Student: The target is a pentapeptide repeat-containing protein from the Terrabacteria group.

Target sequence: MTKKLKDKDLRATDFRGAYLIAADMRNTDLRAVNFIGADLRDTDFSGANLSTSMYLTQMQINSAKGDVKTLLPSHIQRPSHWIN

Starting antibody Fv, numbered sequentially along each chain: VH: EVQLQESGPSLVKPSQTLSLTCSVTGDSINLFRWSWIRKFPGNKLEYMGYILNRGSTLYHPSLKSRISITRDTSKNQYYLQLNSVTTEDTATYYCARGSSKYWGQGTSVTVSS VL: DIVLTQSPATLSVTPGDSVSLSCRASQSIGNYLHWYQQKSHESPRLLIKYASTLVSGIPSRFSGSGSGTDFTLSINSVETEDFGMYFCQQDLTLLLTFGGGTKLEIK

A model of the two together, with the target as the first chain:
């Protein structure tokens, strides 16, 4: 799994169980992506579109980085430590 | 840099199966969405379908009974198979990665007796 | 299916003219619209993504605008290398669709 995914179209990608710790996913299109069981600690989702990502949990997002531009599924609350 | 290249026959007879190969270099097909797109005479583009990083597919409904997209990760290639072709399948066929800037050069296929 | 209607079908101009190409969607697609250029014997080249974002390496004379159902590709001061086909493509749904194209040709 490459850590350099910034600006990429990852729509519908199957990331089940993926090791994405500290991955650069800034400004990616992550609509319809499956994140079940993925490790997202310190993954940078700044500017990313997760709005229809599947199986994303609050705990996964709380462990990640993001900003005010990150789009999240409706069941996920934006973490307060995402300040930019 | 990522490169995609189509290969296969330029002439196929009606009722036969069209088989094309997309060879990918510069990135692994174990990531991203890998597509087949065709351009008909008259400059109309049709999105035929894709194969995902772990092998699941989506196909255009009008092609669903005739199309198969498969892959061989050891060769870093993915394939188009279109069964029972007619002259209406005459087109330039492209492989592409998602909705991105990475397209193959295209391969012209004529379906004719 | 989301239908994209491009107009005009053909646009004849002299180099140096500024032009606008229209793409209209049959339903709202937000900003999920991309623009491609295709010259003879070449593969499509991505110019604009998400309605207005210029792709790296594309000349700044190209710009995109619009959202929802009405989108415009603008070329400020057309150069001889710009003649060819232009397509819009929606990316709201996984089954992608393309517009019918606008041919930009020399007058």
């Amino acid at each position: 799994m490459t850590k350099k995914l910034k600006d990429k179209d990852l729509r519908a990608t199957d990331f089940r169980g993926a090791y994405l710790i500290a991955a650069d996913m800034r400004n990616t299109d992550l609509r319809a992506v499956n994140f079940i069981g993925a490790d997202l600690r310190d993954t940078d989702f700044s500017g990313a579109n997760l709005s229809t990502s599947m199986y994303l949990t609050q705990m996964q997002i709380n462990s990640a980085k993001g900003d005010v531009k990150t789009l999240l599924p409706s069941h996920i609350q934006r973490p307060s430590h995402w300040i930019n | 840099e990522v490169q995609l290249q189509e290969s296969g026959p330029s002439l196929v007879k009606p009722s036969q199966t069209l088989s094309l190969t997309c060879s990918v270099t510069g990135d692994s097909i174990n990531l991203f969405r890998w597509s087949w797109i065709r351009k008909f005479p008259g400059n109309k583009l049709e999105y035929m379908g894709y194969i995902l990083n772990r092998g699941s597919t989506l196909y255009h409904p009008s092609l669903k009974s005739r199309i198969s997209i498969t892959r061989d990760t050891s060769k870093n290639q993915y394939y188009l198979q279109l069964n029972s072709v007619t002259t209406e399948d005459t087109a330039t066929y492209y492989c592409a990665r998602g909705s991105s800037k990475y397209w193959g050069q295209g391969t012209s296929v004529t379906v004719s007796s | 299916d989301i239908v994209l209607t491009q107009s005009p079908a053909t646009l004849s101009v002299t180099p140096g003219d500024s032009v606008s190409l229209s793409c209209r969607a049959s339903q709202s697609i937000g900003n999920y619209l991309h623009w491609y250029q295709q010259k003879s014997h070449e593969s499509p080249r991505l110019l604009i993504k998400y309605a207005s974002t210029l792709v790296s390496g594309i000349p700044s004379r190209f710009s995109g605008s619009g959202s929802g159902t009405d989108f415009t590709l603008s070329i400020n001061s057309v150069e001889t290398e710009d003649f060819g086909m232009y397509f819009c493509q929606q990316d709201l749904t996984l089954l992608l669709t393309f517009g019918g194209g606008t041919k930009l040709e020399i007058k």

Tutor: Every structure and outcome here is computed, and none comes from a binding measurement.

Student: What does heavy-chain L31G+S99Q do? L31 rests against target L10 and F15, and the S99 backbone hydrogen-bonds to target D9.

Tutor: Predicted affinity is far lower, with no reliable pose. Glycine removes a hydrophobic side chain, which may matter, though either change could be responsible.

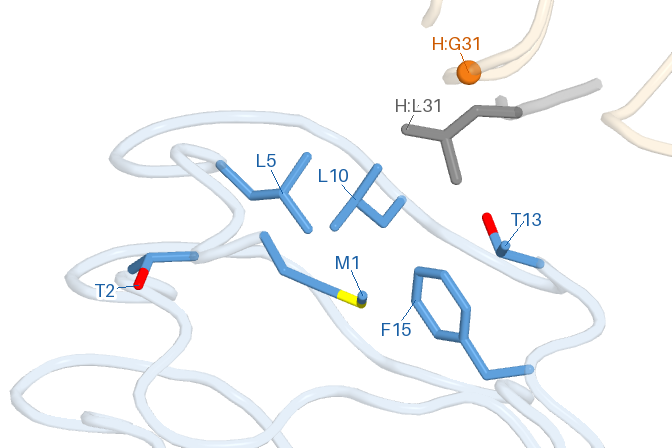
Heavy-chain L31G near target L10 and F15, with the old side chain gray, the new one orange and target residues blue. Throughout, dashed lines are the polar contacts of just the one model drawn; a bond that most other predictions lack is treated as absent in the text.

Student: And heavy-chain R97H with light-chain Y32F+Y50M? R97 sits near target K8. Y32 lies against target R31 and hydrogen-bonds to N49, while Y50 hydrogen-bonds to target D29.

Tutor: That scores far below the start, and its placement is uncertain. Losing both tyrosine hydroxyls may outweigh any relief of repulsion near K8.

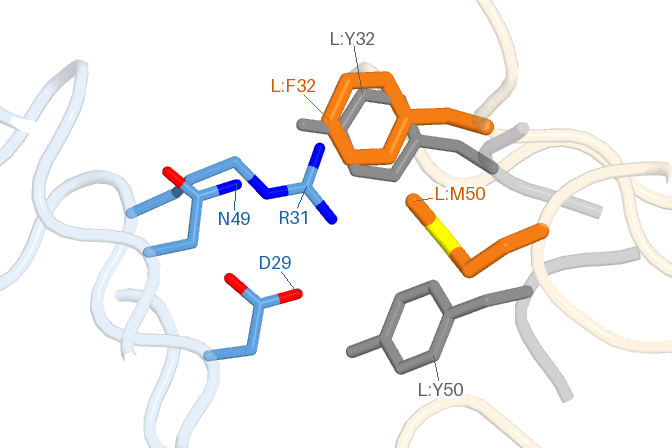
Light-chain Y32F+Y50M beside target D29, R31 and N49.

Student: What about heavy-chain Y50V+N53Y+S99N? Y50 grazes target A12, N53 hydrogen-bonds to the target D14 backbone, and S99 bonds to D9.

Tutor: The calculation strongly disfavors it and settles on no pose. Tyrosine may be too bulky to replace asparagine's backbone bond.

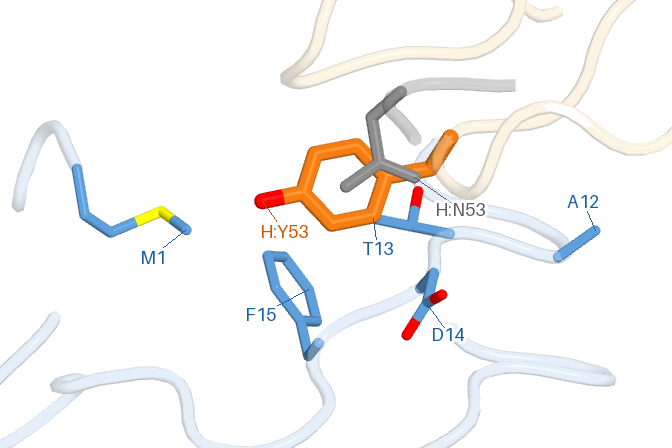
Heavy-chain N53Y, overlaid on the earlier pose, near target T13 and D14.

Student: Heavy-chain L31V+Y50I+G98A? L31 covers target L10 and F15, while Y50 and G98 only brush target A12 and D9.

Tutor: It comes out far behind in the prediction, without a dependable pose. Valine may not reach as far as leucine, or alanine may strain the CDR-H3 loop.

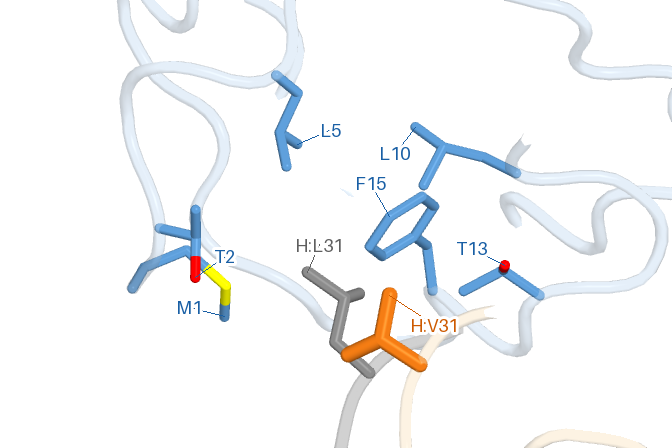
Heavy-chain L31V near target L10 and F15.

Student: How does light-chain Y32K+T93S fare? Y32 meets target R31 and N49, and T93 skims target R11.

Tutor: Predicted affinity is lower. K32 puts a positive charge beside R31, probably a poor exchange for a ring, and S93 makes no lasting contact. Hydrogen bonds to target R11, D9 and D29 also disappear elsewhere.

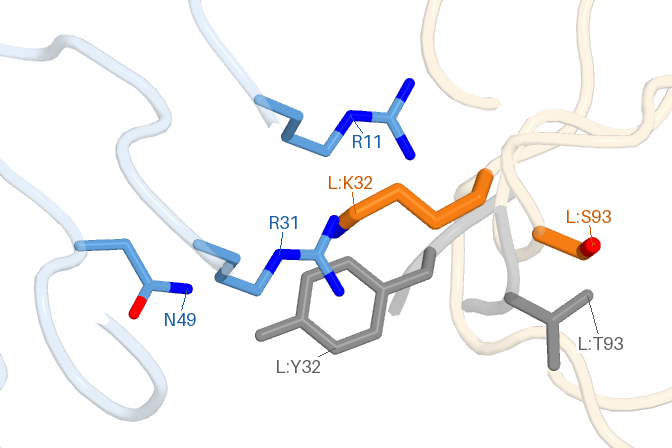
Light-chain Y32K+T93S with target R11, R31 and N49.

Student: Take heavy-chain N53H with light-chain Y32W+L92T. N53 holds target D14, Y32 meets R31 and N49, and the L92 backbone bonds to target R11 and R31.

Tutor: It scores far below the start, with no trustworthy pose. Tryptophan keeps a ring but lacks the hydroxyl, so aromatic character alone may be insufficient.

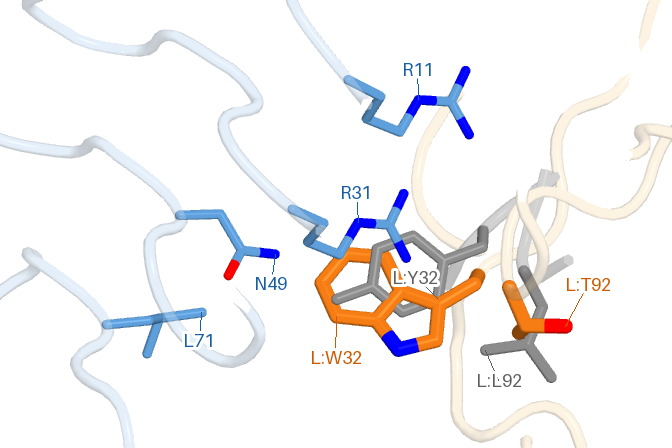
Light-chain Y32W+L92T near target R11, R31 and N49.

Student: Heavy-chain R33N+S99R with light-chain L92A? R33 forms a salt bridge with target D9 and hydrogen-bonds to the R11 backbone. S99 and L92 bond through their backbones to target D9 and R11/R31, respectively.

Tutor: This is heavily disfavored by the calculation, and the pose is unresolved. Asparagine cannot form that salt bridge, a plausible cost.

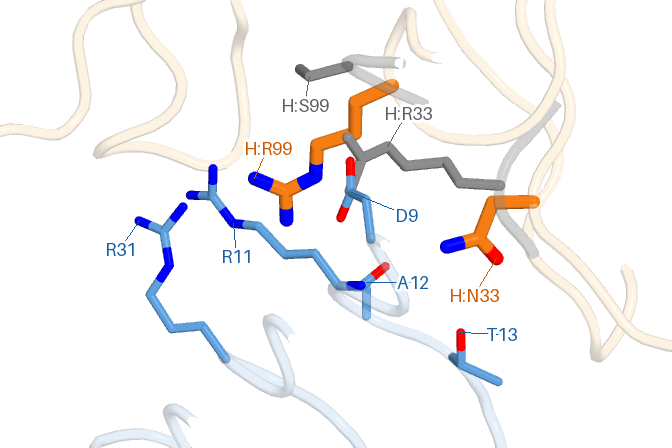
Heavy-chain R33N+S99R, overlaid on the earlier pose, near target D9 and R11.

Student: What of heavy-chain L31I with light-chain D91E? L31 contacts target L10 and F15, and D91 salt-bridges to target R11 and R31.

Tutor: Predicted affinity is much lower, with no clear placement. Both changes preserve chemistry, so shape probably matters: isoleucine branches earlier, and glutamate carries its charge farther out.

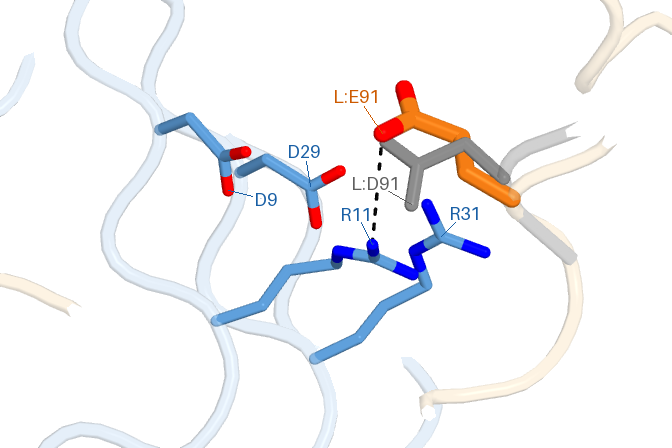
Light-chain D91E among target D9, R11, D29 and R31.

Student: Heavy-chain Y50W+R54G+S99E? Y50 brushes target A12, R54 leans on D14 and R16 and bonds to the R16 backbone, and S99 bonds to D9.

Tutor: The prediction puts it far behind and gives no firm pose. Glycine gives up arginine's reach, and glutamate could repel target D9.

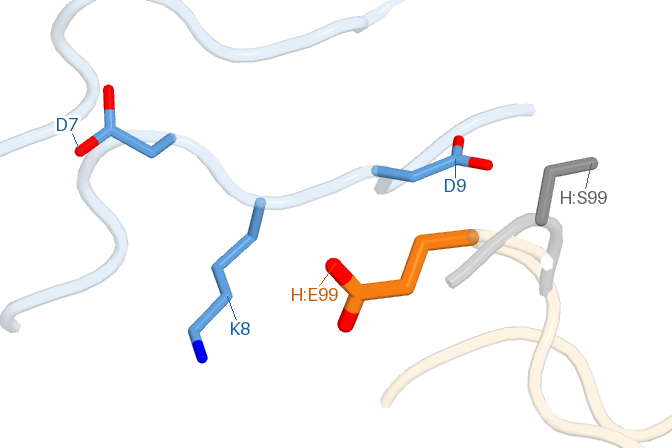
Heavy-chain S99E near target D7, K8 and D9.

Student: And heavy-chain S99T with light-chain Y50R, which bond to target D9 and D29 respectively before the change?

Tutor: It scores below the start, and the pose is doubtful. Arginine might seem suited to D29, but target R31 could repel it. Every S99 replacement so far accompanies a loss, though never as the sole change.

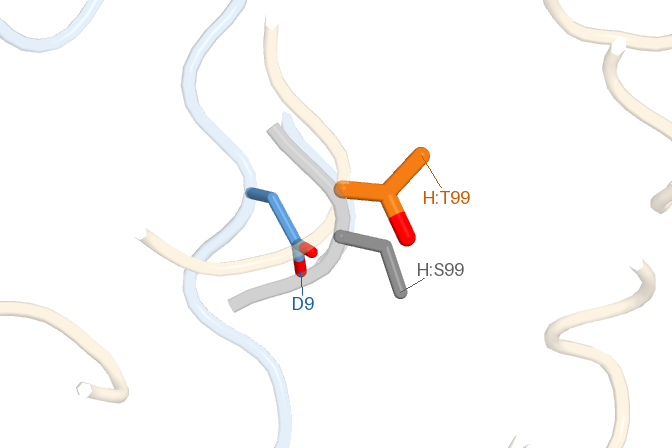
Heavy-chain S99T beside target D9.

Student: Heavy-chain R54D with light-chain T93F+L94G? R54 lies along target D14 and R16, T93 skims target R11, and L94 rests on it.

Tutor: The calculation disfavors it sharply, leaving no credible pose. Aspartate could attract R16 but repel D14, and glycine removes packing against R11.

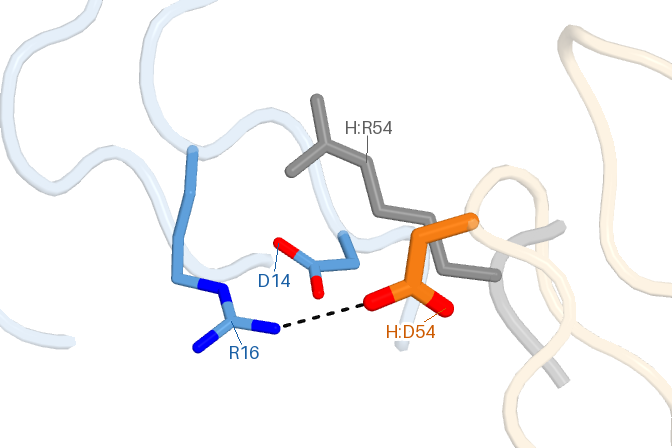
Heavy-chain R54D between target D14 and R16.

Student: What about heavy-chain F32Y+K101N with light-chain L96D? F32 sits against target K8 and L10, and the others make no stable contact.

Tutor: Predicted affinity is higher, and this becomes the working design. Y32 keeps that packing, N101 makes no contact, and D96 gains a salt bridge to target R11. That bridge may explain the gain, although light-chain L92 loses its bond to R11 and L94 its packing there.

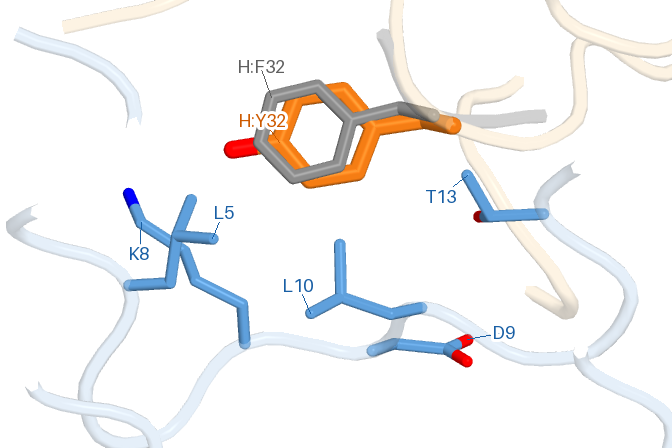
Heavy-chain F32Y near target K8 and L10.

Student: On that background, light-chain G30S+L92H? G30 has no persistent contact, and L92 now only grazes target R31.

Tutor: It scores level with the working design, so neither change is kept. S30 stays clear and H92 just brushes target R11 and R31, probably too lightly to matter.

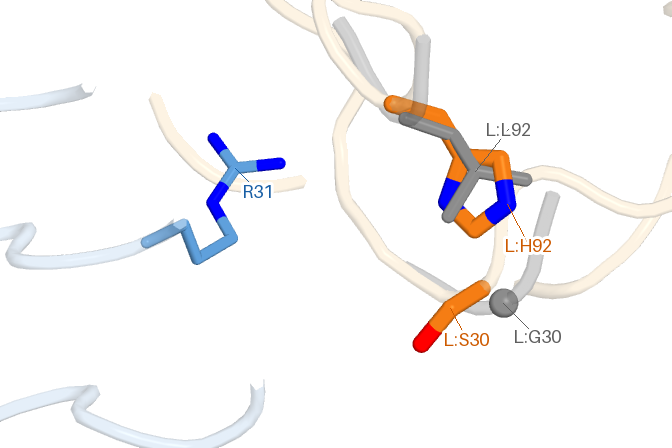
Light-chain G30S+L92H near target R31.

Student: Heavy-chain N53S+R97Q? N53 bonds to the target D14 backbone, and R97 sits near the similarly charged target K8.

Tutor: It comes out behind in the prediction. Q97 hydrogen-bonds to K8, and heavy-chain D27 gains a salt bridge there. But S53 rests on target T13 without the D14 bond, heavy-chain L31 leaves target L10, and R33 loses its bond to target R11. Those losses seem to dominate.

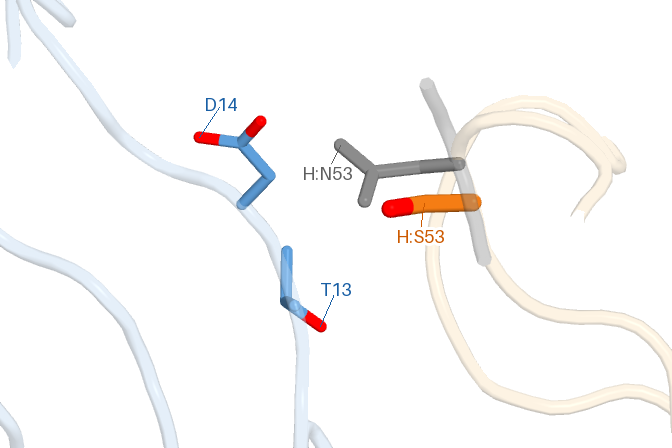
Heavy-chain N53S beside target T13 and D14.

Student: Heavy-chain R54I+G98S with light-chain T93V? R54 now salt-bridges to target D14 and bonds to R16, G98 brushes target D9, and the T93 backbone bonds to target R11.

Tutor: Predicted affinity is far lower, with no convincing pose. Like glycine and aspartate, isoleucine lacks arginine's long, positive side chain, which may contribute.

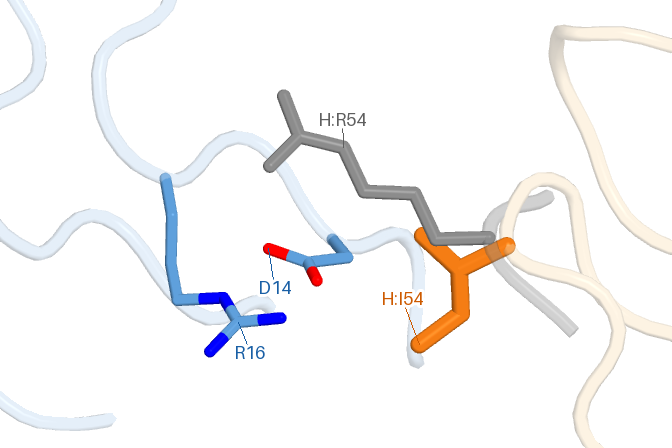
Heavy-chain R54I near target D14 and R16.

Student: Heavy-chain L52N with light-chain L92H? L52 rests on target A12, and L92 grazes target R31.

Tutor: The calculation favors it, making it the working design. N52 hydrogen-bonds to the A12 backbone, while H92 still only grazes R31. Heavy-chain Y50, N53 and R54 gain packing on target A12, T13 and R16, though R54 loses its salt bridge. L92H made no difference alongside G30S, so N52 is the likelier cause.

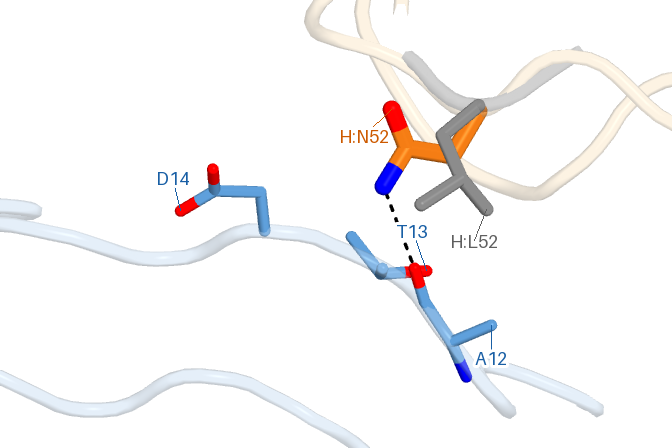
Heavy-chain L52N beside target A12, T13 and D14.

Student: Heavy-chain S100M with light-chain V55Q+T93D? Only T93 has a lasting contact, its backbone bond to target R11.

Tutor: It scores above the working design and replaces it. D93 keeps that bond, M100 and Q55 stay off the target, and light-chain L94 gains packing on target A32. Extra negative charge may suit the target's arginines, but the contacts do not clearly explain the gain.

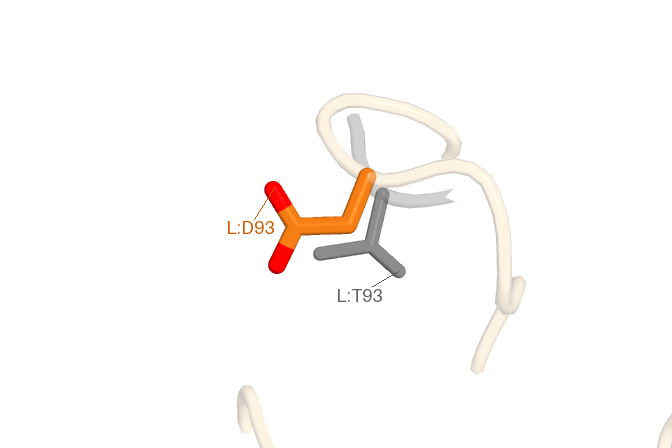
Light-chain T93D, with no target residue close enough to be drawn.

Student: Which design is best overall?

Tutor: This last one, with a confidently modelled interface and predicted affinity far higher than the start. It carries heavy-chain F32Y+L52N+S100M+K101N and light-chain V55Q+L92H+T93D+L96D.

Its sequence: VH: EVQLQESGPSLVKPSQTLSLTCSVTGDSINLYRWSWIRKFPGNKLEYMGYINNRGSTLYHPSLKSRISITRDTSKNQYYLQLNSVTTEDTATYYCARGSMNYWGQGTSVTVSS VL: DIVLTQSPATLSVTPGDSVSLSCRASQSIGNYLHWYQQKSHESPRLLIKYASTLQSGIPSRFSGSGSGTDFTLSINSVETEDFGMYFCQQDHDLLDTFGGGTKLEIK

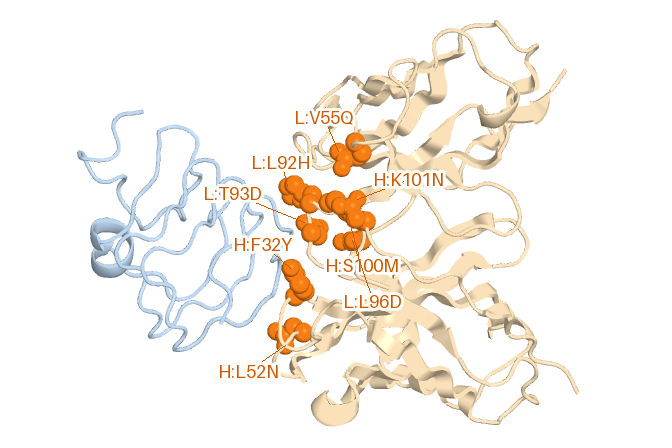
The final complex, with the target pale blue, the binder pale orange and side chains differing from the start as orange spheres.

Student: So what does this target want from a binder?

Tutor: The predictions favor aspartates at light-chain 91 and 96, with both bridging to target R11 and D91 also to R31. They favor light-chain tyrosines at 32 and 50, hydrogen-bonding to target N49 and D29.

On the heavy chain, they favor leucine at 31 against target L10 and F15, an aromatic ring at 32 against K8 and L10, and arginine at 33 for target D9. Asparagines at 52 and 53 bond to the target backbone at A12 and D14, with arginine at 54 lying alongside.

The disfavored variants suggest avoiding positive charge beside target R31, removal of those light-chain hydroxyls, and replacement of heavy-chain L31, N53, R54 or S99. Even conservative swaps can accompany large predicted losses. Since every variant combines changes, each single-position preference remains an inference.